The target is a pentapeptide repeat-containing protein from Burkholderia pseudomallei.

Target sequence: MSTLSGNFFVLKNVDSDKILWQGIAASATAAIEAAVATGADLNGIDMCGFDLTGLSCGCAKMAGAEYKGATLRNANLAGSDFTGATFAGADLRGANFGGCVMKGANLSGAMVDEGTSFKGTEW

Starting antibody Fv, numbered sequentially along each chain: VH: QVQLVQSGAEVKKPGSSVKVSCKASGYISTDLLLHWVRQAPGQGLEWIGVVSLEDFLAAYNQKFKGRATITADKSTSTAYMELSSLRSEDTAVYYCARLFDIDEDEDDLGDVWGQGTLVTVSS VL: QIQLTQSPSSLSASVGDRVTITCSASSSNKWFYWYQQKPGKAPKAWIYKISNLASGVPSRFSGSGSGTDYTLTISSLQPEDFATYYCQQLTRRGITFGGGTKVEIK

Computed backbone of the complex, before any changes:
Amino acid sequence: MSTLSGNFFVLKNVDSDKILWQGIAASATAAIEAAVATGADLNGIDMCGFDLTGLSCGCAKMAGAEYKGATLRNANLAGSDFTGATFAGADLRGANFGGCVMKGANLSGAMVDEGTSFKGTEW
Amino acid sequence: QVQLVQSGAEVKKPGSSVKVSCKASGYISTDLLLHWVRQAPGQGLEWIGVVSLEDFLAAYNQKFKGRATITADKSTSTAYMELSSLRSEDTAVYYCARLFDIDEDEDDLGDVWGQGTLVTVSS
Amino acid sequence: QIQLTQSPSSLSASVGDRVTITCSASSSNKWFYWYQQKPGKAPKAWIYKISNLASGVPSRFSGSGSGTDYTLTISSLQPEDFATYYCQQLTRRGITFGGGTKVEIK
Repeated sequence: MSTLSGNFFVLKNVDSDKILWQGIAASATAAIEAAVATGADLNGIDMCGFDLTGLSCGCAKMAGAEYKGATLRNANLAGSDFTGATFAGADLRGANFGGCVMKGANLSGAMVDEGTSFKGTEW
Repeated sequence: QVQLVQSGAEVKKPGSSVKVSCKASGYISTDLLLHWVRQAPGQGLEWIGVVSLEDFLAAYNQKFKGRATITADKSTSTAYMELSSLRSEDTAVYYCARLFDIDEDEDDLGDVWGQGTLVTVSS
Repeated sequence: QIQLTQSPSSLSASVGDRVTITCSASSSNKWFYWYQQKPGKAPKAWIYKISNLASGVPSRFSGSGSGTDYTLTISSLQPEDFATYYCQQLTRRGITFGGGTKVEIK
């Protein structure tokens, strides 16, 4: 067995404080990718302030998720449900939100650039 | 409900290694995390680390990195904790435990502990 | 490593007394637990997520927290409450236990 070590993560709902996922991962990005891979309902997940640069997980169920102050540079989130989510003050440069549902999402103060895509996003 | 049965007591010499097993039986969820906790005689509880029986990743208390190796065997539903370079202060009862559950029902959080394994390190 | 400072380390009280055990954490979060351990037995979860009583725990037990300070209170101490109580916090770096409080009945 490899001696590869990781960090213990507990990912929770921002309002109820309910554990949505817990496990071991090398980074916050890896933890989120593992959580999404389970197919679990991650609505309301608290990701505030996380460094999620290069996150690659599409088709996530993340309505109401909180990304305030997080970095999502070059992340691929295509096809995900972010209904009512907040990205206030988040760094979204280079991120792909193609085909996402973004109804009611809050993007106040978010950083975007020419690499940020909202192609096919439902508002 | 899951049951945890540990290997028997061991007497070891300083400088050697010990490997304690913990077999899970009964209801085993796919996301079962097994924690290792020790308690020296007359002392408090000390967390060593945790392993996933699903993906075999482990996380460690920094104090034990380099000496502890936590592994799992999915075919037998058994976790192992190996502690190397033993010293007299490693004399303790070693427990495996499920400490938390992601519970969708209210108030149904039950920890499950193995019976403990006494490891005695004597010169 | 994050540490929990638990006090007192031991106490003696009479049946019927109100007993309070405290635990100070280096950081605040809601993943804070209390365990009861009787001699010769494994610990058992007693209070989870600061204030929720585990199944079978008598209502004379309560938990609370404010900022980084957490308490376990026994409103009217009973003889069966003789045990050592440990606080425990779940953090991103893992699990940390307090040093324990041994409760003795006079």

All structures and outcomes here come from computation, and none was measured in the lab.

## Round 1: VH 103 and VL 92

The first variant has tryptophan in place of VH Asp103 (CDR-H3) and valine in place of VL Arg92 (CDR-L3). The starting design cannot be placed reliably on the target, so their original contacts are unknown. Trading these charges for hydrophobic groups ranks lower, and both swaps are dropped. The placement stays uncertain, leaving no contacts to explain why.

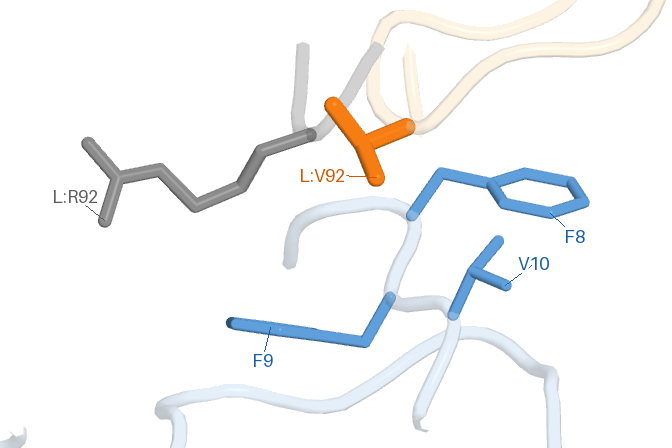
Valine in place of VL Arg92, with the old side chain gray, the new one orange, and target Phe8, Phe9 and Val10 blue. Dashes in these pictures mark polar contacts in a single prediction; only those that persist from model to model count as bonds in the text.

## Round 2: VH 50 and 59

Two CDR-H2 residues with unknown contacts grow larger: tryptophan in place of VH Val50 and asparagine in place of VH Ala59. The modelled interaction gets weaker, so the starting design stays. Without a trustworthy structure or separate tests, neither swap can take the blame.

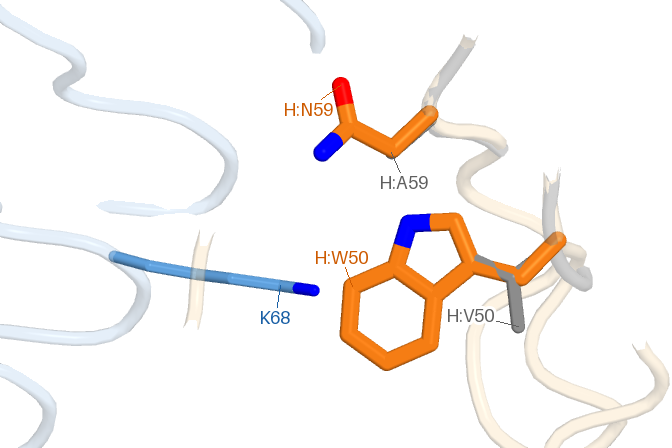
Tryptophan in place of VH Val50 and asparagine in place of VH Ala59, with target Lys68 and the old binder overlaid on the new pose.

## Round 3: VL 30

In CDR-L1, arginine goes in place of VL Lys30, whose contacts are also unknown. This ranks higher and becomes the best design so far.

The complex now has a credible structure. Arg30 lies against target Asp17, forms a salt bridge with it and hydrogen bonds to the backbone of target Val14, despite the nearby positive charge of target Lys12. Lysine is positive too, so arginine's broader hydrogen-bonding tip may be what helps at this stage.

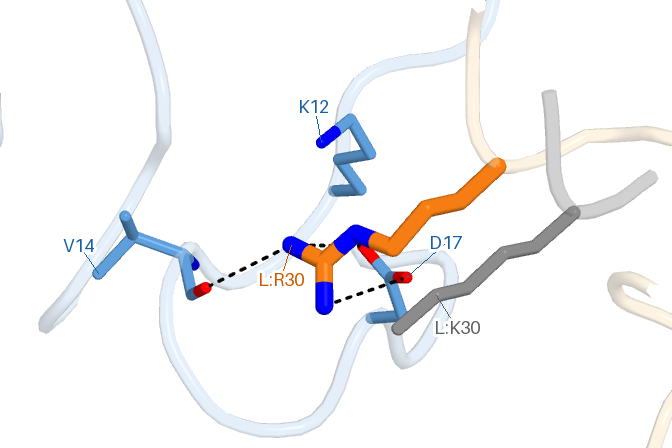
Arginine in place of VL Lys30, with target Lys12, Val14 and Asp17.

## Round 4: VH 100

Next comes methionine in place of VH Phe100, a CDR-H3 residue that only grazes target Phe8, Ile19 and Gln22. The swap is predicted to weaken binding, and phenylalanine stays. The variant's placement becomes uncertain again, so perhaps the rigid ring supports the loop in a way flexible methionine cannot.

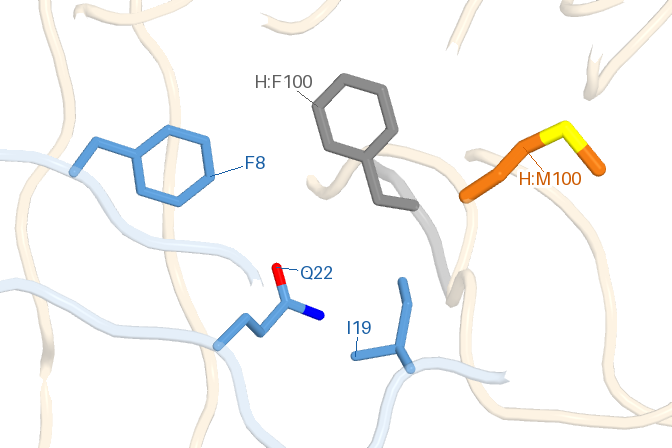
Methionine in place of VH Phe100, overlaid on the earlier design's pose, with target Phe8, Ile19 and Gln22.

## Round 5: VH 102

Further along CDR-H3, glutamate goes in place of VH Ile102, which has no consistent contact with the target. The modelled interaction gets stronger, and the swap is kept. Glu102 rests against target Lys18 and Ile19 and hydrogen bonds to the Ile19 backbone. A polar side chain probably suits this exposed backbone better than a hydrocarbon does.

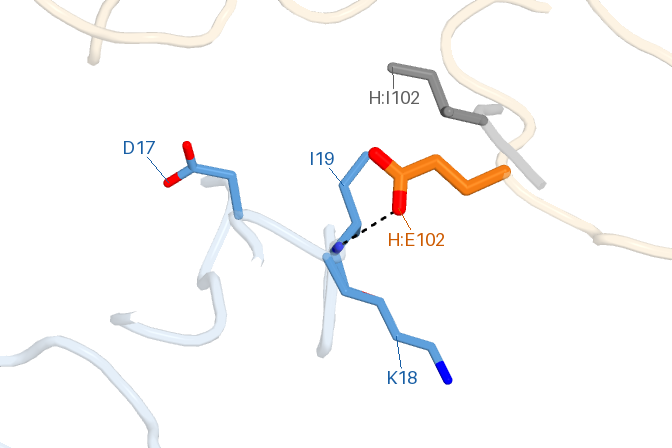
Glutamate in place of VH Ile102, with target Asp17, Lys18 and Ile19.

## Round 6: VH 35

This round puts phenylalanine in place of VH His35, a CDR-H1 residue that sits against target Phe8. The variant ranks far lower and is set aside. The new ring still meets Phe8, so the contacts do not explain the drop. Histidine's smaller size or polar nitrogens may matter here.

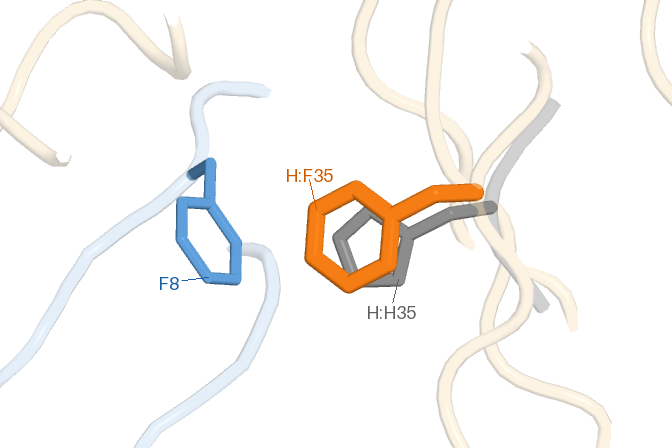
Phenylalanine in place of VH His35, with target Phe8.

## Round 7: VH 59

VH Ala59 in CDR-H2 nestles against target Asn7, Phe8 and Ile24. Threonine in its place is predicted to weaken binding greatly, so alanine stays.

Thr59 keeps the Phe8 and Ile24 contacts and hydrogen bonds to the backbone of target Gly6, while other VH residues pick up target Met1, Thr3 and Ala25. However, VH His35 leaves target Phe8, VH Phe100 loses its backbone hydrogen bond to target Gln22, and VL Trp31 stops packing against target Asp17. The extra bulk probably shifts the whole binder.

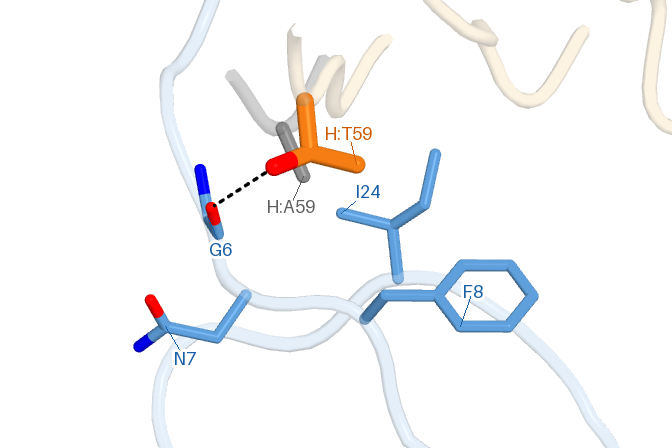
Threonine in place of VH Ala59, with target Gly6, Asn7, Phe8 and Ile24.

## Round 8: VL 30

Threonine goes in place of VL Arg30, the salt-bridge partner of target Asp17. The ranking is about the same, and arginine is retained. Thr30 makes no lasting contact, and the VH His35 and Phe100 contacts lost in round 7 disappear here too. VL Trp31 gains a hydrogen bond to the Asp17 backbone, which may compensate. The salt bridge appears dispensable in this design.

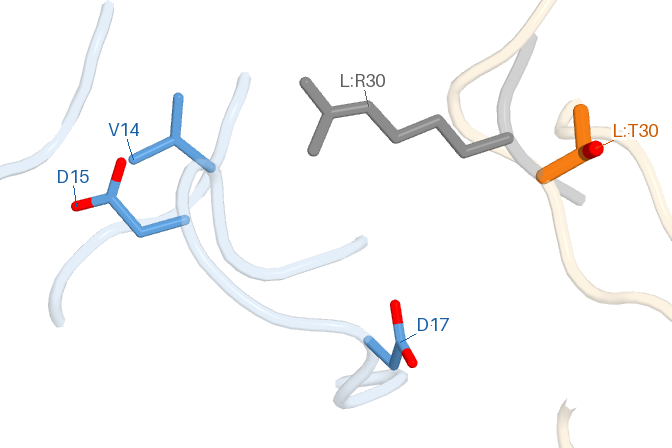
Threonine in place of VL Arg30, with target Val14, Asp15 and Asp17.

## Round 9: VL 93

In CDR-L3, threonine goes in place of VL Arg93, which has no regular partner on the target. The modelled interaction gets much stronger, making this the best design so far.

Thr93 packs against target Phe9, and neighbouring VL Arg92 gains hydrogen bonds to the backbones of target Val10 and Asp46. Target Phe8 gains VH Trp47 as a partner and loses VL Leu90. A compact side chain likely lets the loop settle against the target's strand.

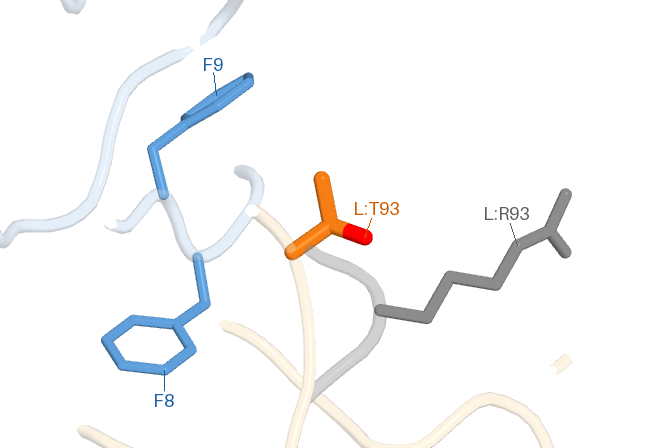
Threonine in place of VL Arg93, with target Phe8 and Phe9 and the old binder overlaid on the new pose.

## Round 10: VL 92

VL Arg92 now pairs backbone to backbone with target Val10. It also hydrogen bonds to the backbones of target Asp46 and Cys48, forms a salt bridge with Asp46 and leans on target Phe50. Serine in its place ranks lower and is not kept.

Ser92 merely brushes target Phe8, which loses VH Trp47 and VL Ile95 while regaining VL Leu90. Serine presumably lacks the reach and charge to hold the Asp46 loop.

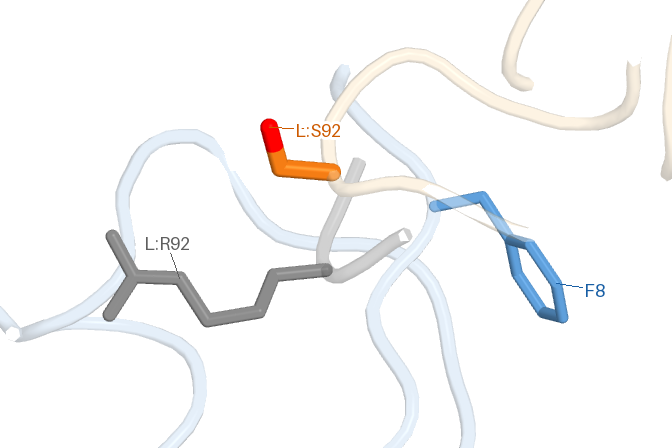
Serine in place of VL Arg92, with target Phe8 and the old binder overlaid on the new pose.

## Round 11: VL 93

Tyrosine goes in place of VL Thr93, which rests on target Phe9. Predicted binding weakens sharply, and threonine stays. Tyr93 finds no stable contact, and although VL Leu90 returns to target Phe8, VL Arg92 loses its hydrogen bonds to the backbones of target Val10 and Asp46. Like arginine at position 93, tyrosine seems too large for the loop to sit close.

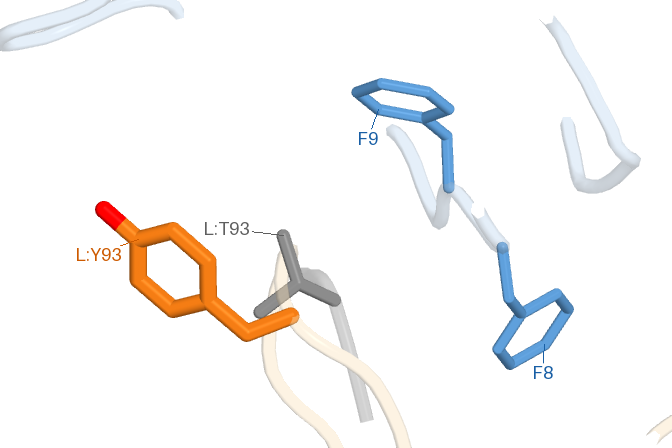
Tyrosine in place of VL Thr93, with target Phe8 and Phe9.

## Round 12: VH 51

Back in CDR-H2, alanine goes in place of VH Val51, which lightly touches target Thr3 and Ile24. The modelled interaction is essentially unchanged, and valine remains. Ala51 still grazes Ile24, while VL Lys49 loses its packing against target Asp17. Position 51 seems to contribute little directly.

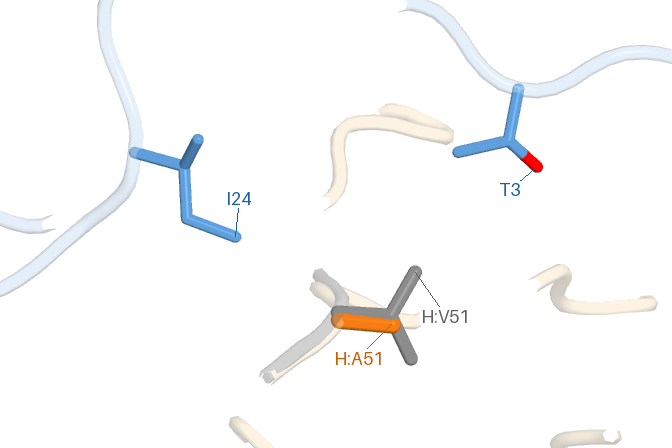
Alanine in place of VH Val51, with target Thr3 and Ile24.

## Round 13: VH 102 and VL 94

Histidine goes in place of VH Glu102, which lies against target Ile19, and phenylalanine in place of VL Gly94 (CDR-L3), which skims target Phe8. The pair ranks about the same and is not carried forward. Both contacts persist, and VL Leu90 also reaches Phe8. Unless the swaps offset each other, position 102 needs no negative charge and a ring at 94 adds little.

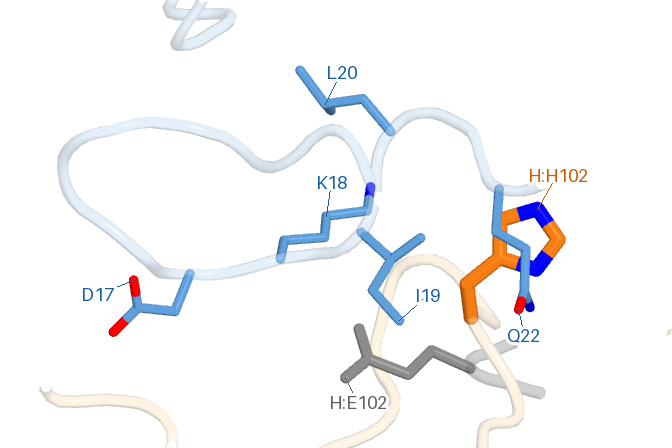
Histidine in place of VH Glu102, with target Asp17, Lys18, Ile19, Leu20 and Gln22.

## Round 14: VH 56 and VL 94

This variant has glutamate in place of VH Phe56 (CDR-H2), whose backbone hydrogen bonds to target Thr3, and aspartate in place of VL Gly94, at the edge of target Phe8. Together they are predicted to strengthen binding, and both are kept.

Glu56 pairs backbone to backbone with target Leu4, while Asp94 has no persistent contact. VL Leu90 gains packing against target Phe8, and VL Lys49 loses it against target Asp17. Better backbone alignment in CDR-H2 could explain the gain, but neither swap is tested alone.

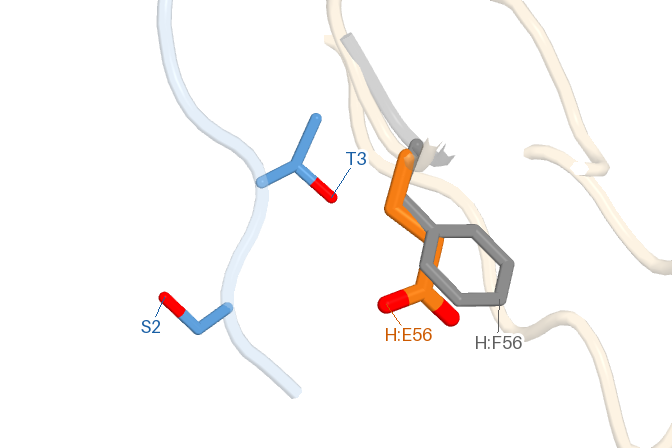
Glutamate in place of VH Phe56, with target Ser2 and Thr3.

## Round 15: VL 31

VL Trp31 in CDR-L1 covers target Val10, Lys12, Asp17 and Ile19 and hydrogen bonds to the Asp17 backbone. With isoleucine in its place the ranking hardly moves, and tryptophan stays.

Ile31 gives up Val10 and the hydrogen bond but keeps the rest, suggesting that a smaller hydrophobic group is enough. Elsewhere, VH Leu33 reaches target Ile24, and VL Arg30 stops packing against Asp17.

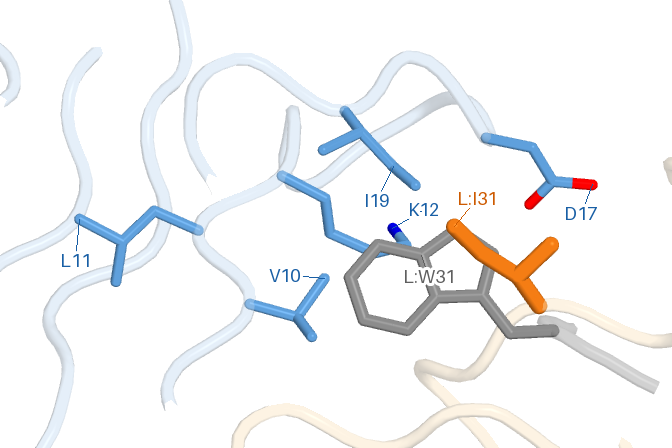
Isoleucine in place of VL Trp31, with target Val10, Leu11, Lys12, Asp17 and Ile19.

## The best design overall

The round 14 design finishes on top, ranking far higher than the start, with a confidently predicted interface. It carries VH Glu56 and Glu102, and VL Arg30, Thr93 and Asp94.

Final sequence: VH: QVQLVQSGAEVKKPGSSVKVSCKASGYISTDLLLHWVRQAPGQGLEWIGVVSLEDELAAYNQKFKGRATITADKSTSTAYMELSSLRSEDTAVYYCARLFDEDEDEDDLGDVWGQGTLVTVSS VL: QIQLTQSPSSLSASVGDRVTITCSASSSNRWFYWYQQKPGKAPKAWIYKISNLASGVPSRFSGSGSGTDYTLTISSLQPEDFATYYCQQLTRTDITFGGGTKVEIK

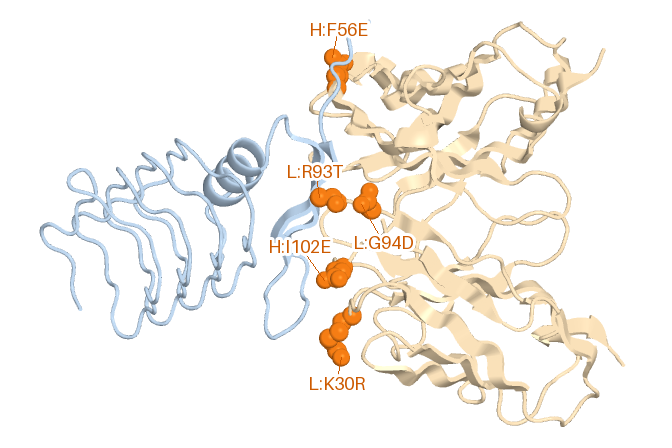
The final complex, with the target pale blue, the binder pale orange and side chains that differ from the start as orange spheres.

## What this target wants

The predictions favor a largely hydrophobic pocket around target Phe8, lined by VH His35, Trp47, Val50 and Ala59 and VL Leu90 and Ile95. Backbone pairing flanks it: VH Glu56 and Ala58 meet target Leu4, Ala58 also meets target Gly6, and VL Arg92 meets target Val10.

In CDR-L3, they favor a long, positive arginine at VL 92 to reach target Asp46, beside a compact threonine at VL 93. Along target Asp17 to Gln22, they favor phenylalanine at VH 100, a polar residue at VH 102 and a hydrophobic one at VL 31. At VL 30, arginine outranks lysine, though threonine later does about as well. VH 51 and VL 94 appear tolerant.

The main thing to avoid is extra bulk around target Phe8 and Phe9. Phenylalanine at VH 35, threonine at VH 59 and tyrosine at VL 93 each weaken predicted binding by a large margin.